# Varying a nanobody against a Streptococcus suis prophage protein

The surface this nanobody covers, on a prophage protein from Streptococcus suis, combines a long loop, a neighboring helical patch with several hydrophobic side chains, and a second loop near the end of the chain.

Target sequence: MIWNVKGTDYKLRLSTRQACEVEEKLGVNLLKIFMPKPGEQFNLPPLKVMLLVVQGALQKFHHGIKLDDVYDLFDAYIDEGYGQTELMTDIIVPLFEVSGFIPRNKEKEEPTLTAVE

Starting nanobody: QVQLVESGGGLVQPGGSLRLSCVASGFDPSTTIILTMGWFRQAPGKEREGLSLIYVAFNNITSYSDSVKGRFTISRDNAKNTVYLQMNSLKPEDTAVYYCVADLLRNNVVNDYWGQGTQVTVSS

The two are predicted to dock like this:
Amino acid sequence: MIWNVKGTDYKLRLSTRQACEVEEKLGVNLLKIFMPKPGEQFNLPPLKVMLLVVQGALQKFHHGIKLDDVYDLFDAYIDEGYGQTELMTDIIVPLFEVSGFIPRNKEKEEPTLTAVE
Amino acid sequence: QVQLVESGGGLVQPGGSLRLSCVASGFDPSTTIILTMGWFRQAPGKEREGLSLIYVAFNNITSYSDSVKGRFTISRDNAKNTVYLQMNSLKPEDTAVYYCVADLLRNNVVNDYWGQGTQVTVSS
């Protein structure tokens, strides 16, 4: 997928290797951070966690991008009027979908499983 | 002012079924993201128990507690902001007030919202 920041296109794909490296840095399963269990409080993941995922997703096409570079990209993203909400909904969730970590959004394809009532 | 309204509770015999509904309203969909919708229950003298969630922001992935897995099914109608809990093989131990809960994201802050609850009584 493409992330446009201040007119520059960045290619994002979270490879299996990069997903494993991010999970090693975090010490926890990636999906468990973003989807807590029933009964647990749901909060946005820490910003650094989300940016580590973005850094990992940049490595395939932009090898050697450092976390400090991703901080600068996010600062530019903020200057365009976005924030952590858009990082989550417009970047992280679509990244997980195209990288195979979550199923496709069936709501966009006319529901066949939710059209019960 | 965000509102969650439950319906479908009542009295049912052991082994019976009920279907609960919850409708979410009172938020601006252009500025507010539904992260999750789900169900809790509270029996007299017990703590609230989380039962099931739909991770709306993560393409409606579903999750269940061990206490209801295999008997209860959560589902959602995106067009109506409505979540359902199909409860099968009901037992007297399922007697409780059932609450609809949603976690909403607005202005980088997540807040949880609760319905008033609907009583489910399983009695012979």

Residues are numbered sequentially along each chain, not by an antibody scheme. All structures and binding outcomes here are computed, not measured. Each design makes substitutions in the baseline, the best binder so far, beginning with the starting nanobody.

## Leu35→Ile and Asp112→Arg

The binder's Leu35, in CDR1, rests against target Phe42, while Asp112 in CDR3 has no steady partner. Against the baseline, the predicted binding advantage goes to the variant, which becomes the new baseline.

Ile35 still touches Phe42. Arg112 hydrogen-bonds to the backbone of target Glu40 and lies against Gln41, and binder Asp103 gains a bond to the Phe42 backbone. A better grip on this loop may explain the gain, though neither substitution is tested alone.

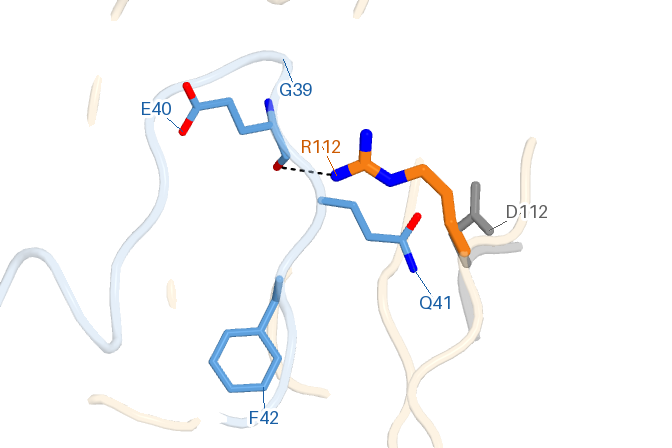
Asp112→Arg near target Glu40 and Gln41, with the old side chain gray, the new one orange and target residues blue. Throughout, dashed lines are the polar contacts of just the one model drawn; only those that persist from model to model count as bonds in the text.

## Asp103→Glu, Leu105→Asn and Val110→Thr

In CDR3, Asp103 touches target Gln41 and Phe42, Leu105 meets Leu44 and Thr85, and Val110 leans on Phe42. These substitutions greatly weaken predicted affinity, and the baseline stays.

No reliable binding arrangement emerges, so the new contacts are unknown. Making two hydrophobic contact residues polar is one plausible cause.

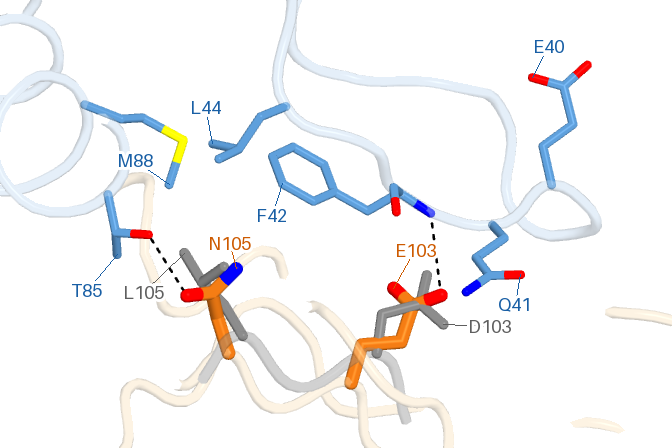
Asp103→Glu and Leu105→Asn, with target Gln41, Phe42, Leu44 and Thr85.

## Thr31→Ile, Ile35→Leu and Ala57→Ile

In CDR1, Thr31 makes no lasting contact and Ile35 touches target Phe42. Ala57, in CDR2, only grazes target Val93. Following these substitutions, the modelled complex is more stable, and all three are carried forward.

Ile31 still has no partner and Leu35 stays on Phe42, but Ile57 reaches target Phe42, Met88 and Val93. Filling hydrophobic space between loop and helix is the likeliest benefit, although the substitutions share the result.

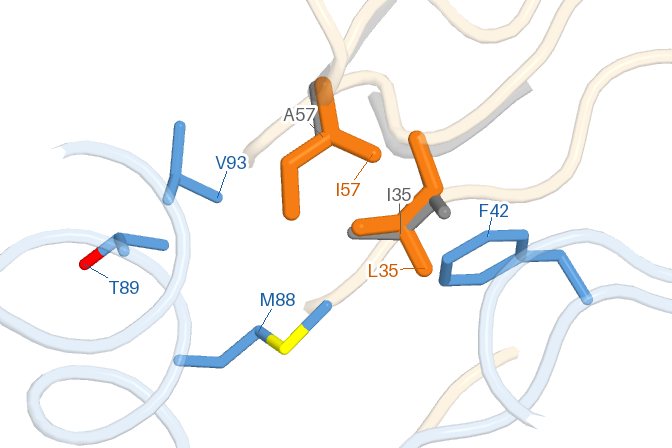
Ala57→Ile and Ile35→Leu beside target Phe42, Met88 and Val93.

## Tyr55→Met

Tyr55 in CDR2 lies along target Met35, Pro36 and Phe42, and hydrogen-bonds to the Pro36 backbone. Compared with the baseline, methionine produces looser predicted binding and is dropped.

Met55 touches the same residues but has no hydroxyl to donate that bond, which probably accounts for the loss.

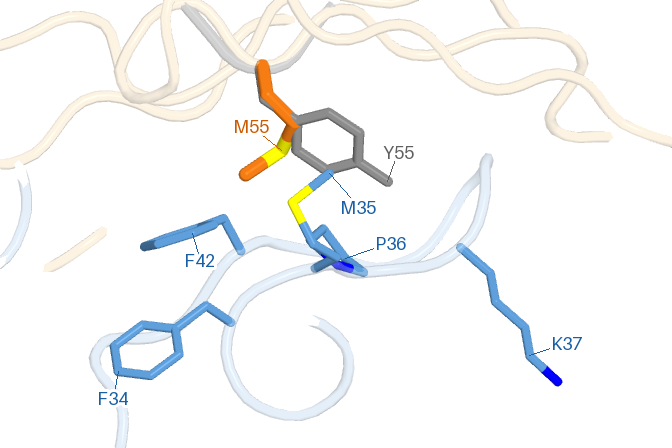
Tyr55→Met with target Met35, Pro36 and Phe42.

## Ile57→Ala and Val109→Ile

Binder Ile57 sits against target Phe42, Met88 and Val93, while Val109 in CDR3 has no steady contact. The baseline holds a large advantage in computed binding and remains in place.

Ala57 only brushes Val93, and Ile109 finds no partner. Binder Phe58 also loses target Met88, and Asp103 loses its backbone bond. Reduced bulk at position 57 seems the likelier culprit.

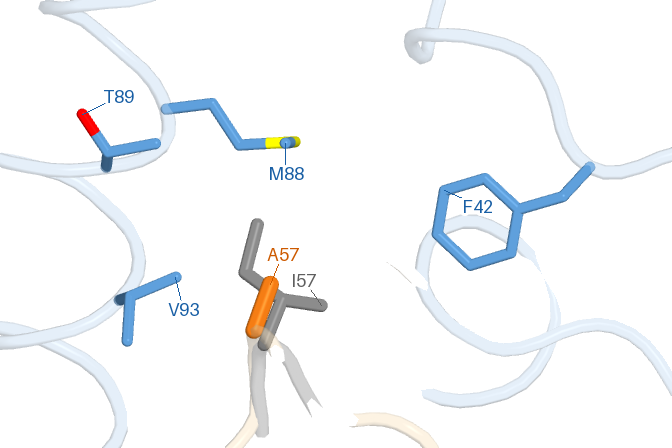
Ile57→Ala near target Phe42, Met88 and Val93.

## Arg112→Phe

In this baseline, binder Arg112 bonds to the backbone of target Gly39 and Glu40 and touches Gln41. Phenylalanine weakens predicted affinity and is not kept.

Phe112 makes no consistent contact. Its ring cannot donate hydrogen bonds, suggesting that arginine's polar tip matters more here than size.

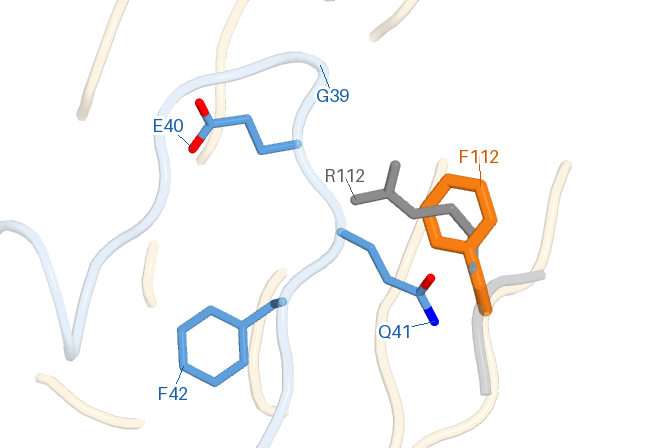
Arg112→Phe beside target Gly39, Glu40 and Gln41.

## Leu35→Phe and Asp103→Tyr

Both binder residues touch target Phe42, and Asp103 also bonds to its backbone and meets Gln41. With two aromatic replacements, the modelled complex is about equally stable, so the baseline stands.

Both rings contact Phe42, and Phe35 reaches target Met88. However, position 103 loses its bond, and binder Ile57 loses Phe42 and Met88. The gains and losses may cancel.

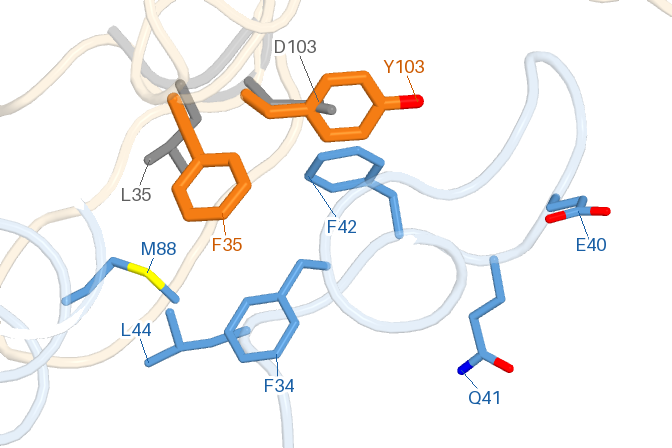
Leu35→Phe and Asp103→Tyr, with target Gln41, Phe42 and Met88.

## Asp103→Tyr

This design changes only binder Asp103, the neighbor of target Gln41 and Phe42. It produces roughly equivalent predicted binding, leaving the baseline unchanged.

Tyr103 rests on Phe42 without the backbone bond. Binder Asn108 picks up bonds to target Gln84 and Thr85, which may compensate.

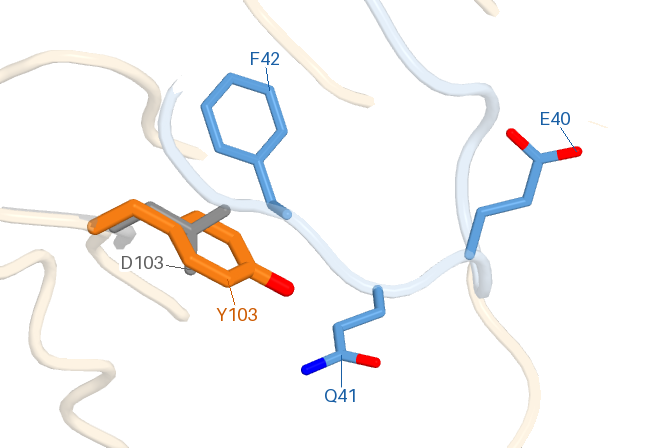
Asp103→Tyr near target Glu40, Gln41 and Phe42.

## Ile31→Thr, Ile57→Ala and Asp103→Glu

Binder Ile31 has no regular partner, Ile57 meets target Phe42, Met88 and Val93, and Asp103 bonds to the Phe42 backbone. Predicted binding favors the baseline by a wide margin, so none is retained.

Thr31 adds no contact, Glu103 preserves the bond, and Ala57 again scarcely reaches Val93. Both designs that restore Ala57 fall sharply, which points to lost packing there without isolating it.

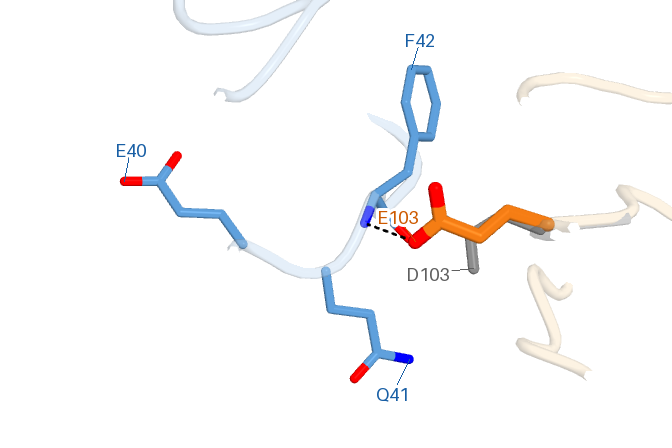
Asp103→Glu beside target Glu40, Gln41 and Phe42.

## Asp103→Phe

Binder Asp103, which touches target Gln41 and bonds to the Phe42 backbone, now becomes a purely hydrophobic ring. This lowers predicted affinity, and aspartate stays.

Phe103 keeps the Phe42 contact and loses the bond. The changes match those seen with tyrosine, so the contacts do not explain why the two rings fare differently.

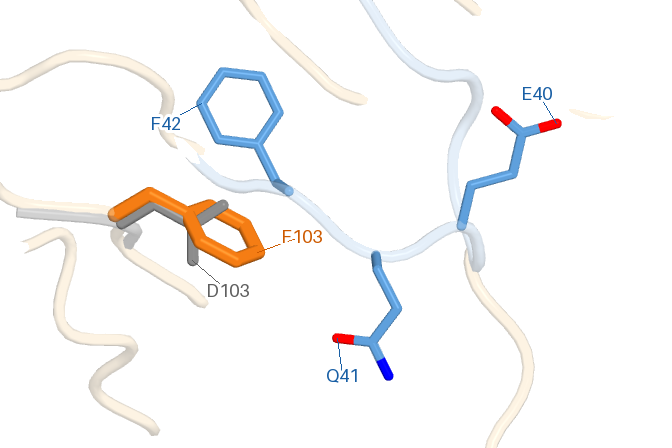
Asp103→Phe with target Glu40, Gln41 and Phe42.

## Leu35→Val, Phe58→Val and Asn108→His

Binder Leu35 touches target Phe42, and Asn108 in CDR3 bonds to target Thr85. Phe58, in CDR2, nestles among target Phe34, Met35, Phe42, Met88, Val93, Phe96 and Ile102. After these substitutions, the modelled complex is far less stable, and the design is set aside.

Val35 still touches Phe42 and His108 still bonds to Thr85, but Val58 reaches only Phe34 and Ile102. Removing the ring from this hydrophobic cluster probably does most of the damage, though the other substitutions may contribute.

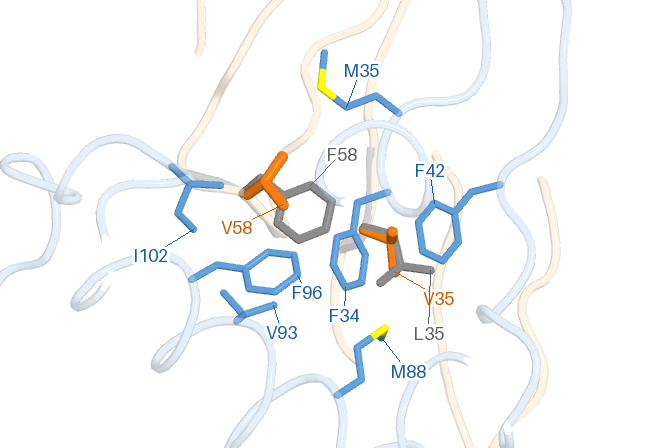
Phe58→Val and Leu35→Val among target Phe34, Phe42, Met88, Val93 and Ile102.

## Leu53→Ile

Leu53 in CDR2 leans on target Pro38. Isoleucine gives about the same computed binding as the baseline, so leucine stays.

Ile53 also touches Pro38, suggesting that either shape suits this small hydrophobic contact.

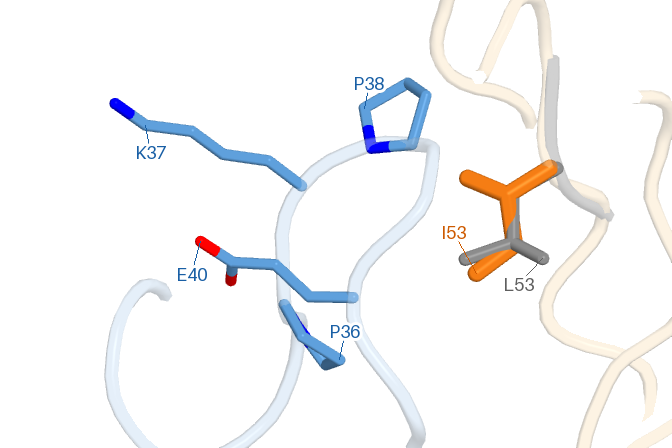
Leu53→Ile near target Pro36, Lys37 and Pro38.

## Asn108→Leu, Asn111→Gln and Arg112→Leu

In CDR3, Asn108 bonds to target Thr85, Asn111 skims Gln41, and Arg112 bonds to the Gly39 and Glu40 backbone. The predicted binding advantage lies with the baseline, which is kept.

Leu108 touches target Gln84, while Gln111 and Leu112 have no steady partners. Leucine side chains cannot replace the lost hydrogen bonds, a likely reason for the decline.

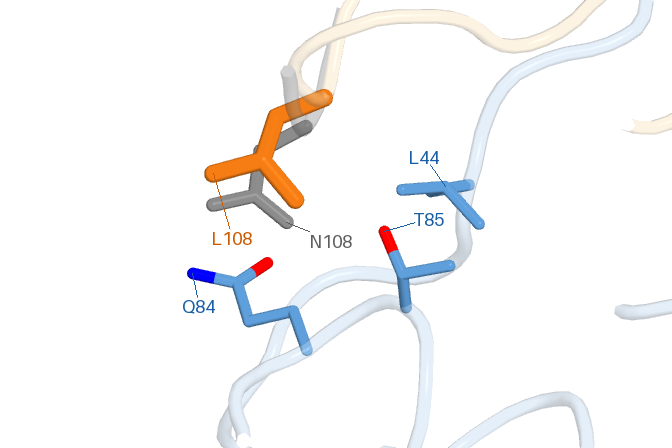
Asn108→Leu with target Leu44, Gln84 and Thr85.

## Leu105→Glu and Asn108→His

Binder Leu105 lies against target Leu44 and Thr85, and Asn108 bonds to both the side chain and backbone of Thr85. The pair sharply weakens predicted affinity and is discarded.

Both new residues bond to Thr85, but the Leu44 contact and the bond to the Thr85 backbone disappear. Placing a charge beside hydrophobic Leu44 is probably costly, though histidine's share is unknown.

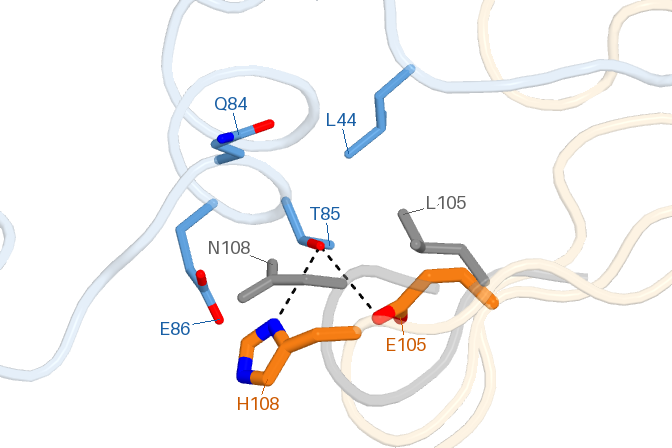
Asn108→His and Leu105→Glu beside target Leu44, Thr85 and Glu86.

## Leu35→Ala

Binder Leu35, resting against target Phe42, has its side chain trimmed to a methyl group. Following this substitution, the modelled complex is more stable, and Ala35 joins the baseline.

Alanine still touches Phe42. Binder Asn108 gains bonds to target Gln84 and Thr85, while Ile57 loses Met88 and Val93. A smaller residue may let the loops settle differently, but the same Asn108 bonds appear in designs that do not improve, so the contacts leave the gain unexplained.

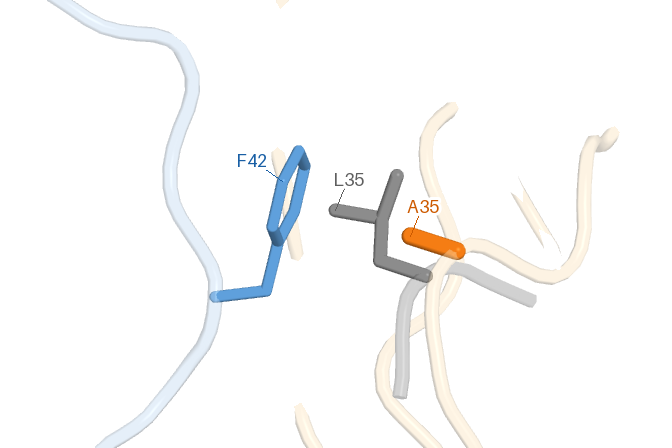
Leu35→Ala next to target Phe42.

## The best design

The Leu35→Ala design ranks highest, with far better predicted binding than the start. Overall, it carries Thr31→Ile, Leu35→Ala, Ala57→Ile and Asp112→Arg, although Ile31 makes no steady contact and may be a passenger.

Final sequence: QVQLVESGGGLVQPGGSLRLSCVASGFDPSITIIATMGWFRQAPGKEREGLSLIYVIFNNITSYSDSVKGRFTISRDNAKNTVYLQMNSLKPEDTAVYYCVADLLRNNVVNRYWGQGTQVTVSS

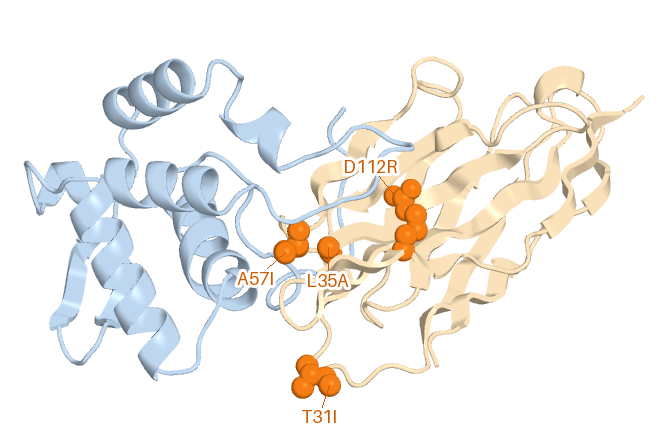
The final complex, with the target pale blue, the binder pale orange and side chains that differ from the start as orange spheres.

## What this target wants

The predictions favor hydrophobic packing around target Phe42 and the nearby helical patch. In the binder, that means a ring at 58, isoleucine over alanine at 57 and leucine at 105, all inferred from combined substitutions. More bulk is not always preferred, since alanine beats leucine at 35.

They also favor hydrogen bonds to the target loop's backbone, supplied by binder Tyr55 and Arg112. Binder Asn108 offers a polar partner for target Gln84 and Thr85, though it is never varied alone. Position 103 accepts aspartate or tyrosine better than phenylalanine, and 53 takes leucine or isoleucine.

The changes the predictions disfavor most are shrinking binder residue 57 or 58 and making 105 polar or charged. Removing the hydrogen-bond donors at 55 or 112 is also expected to loosen binding.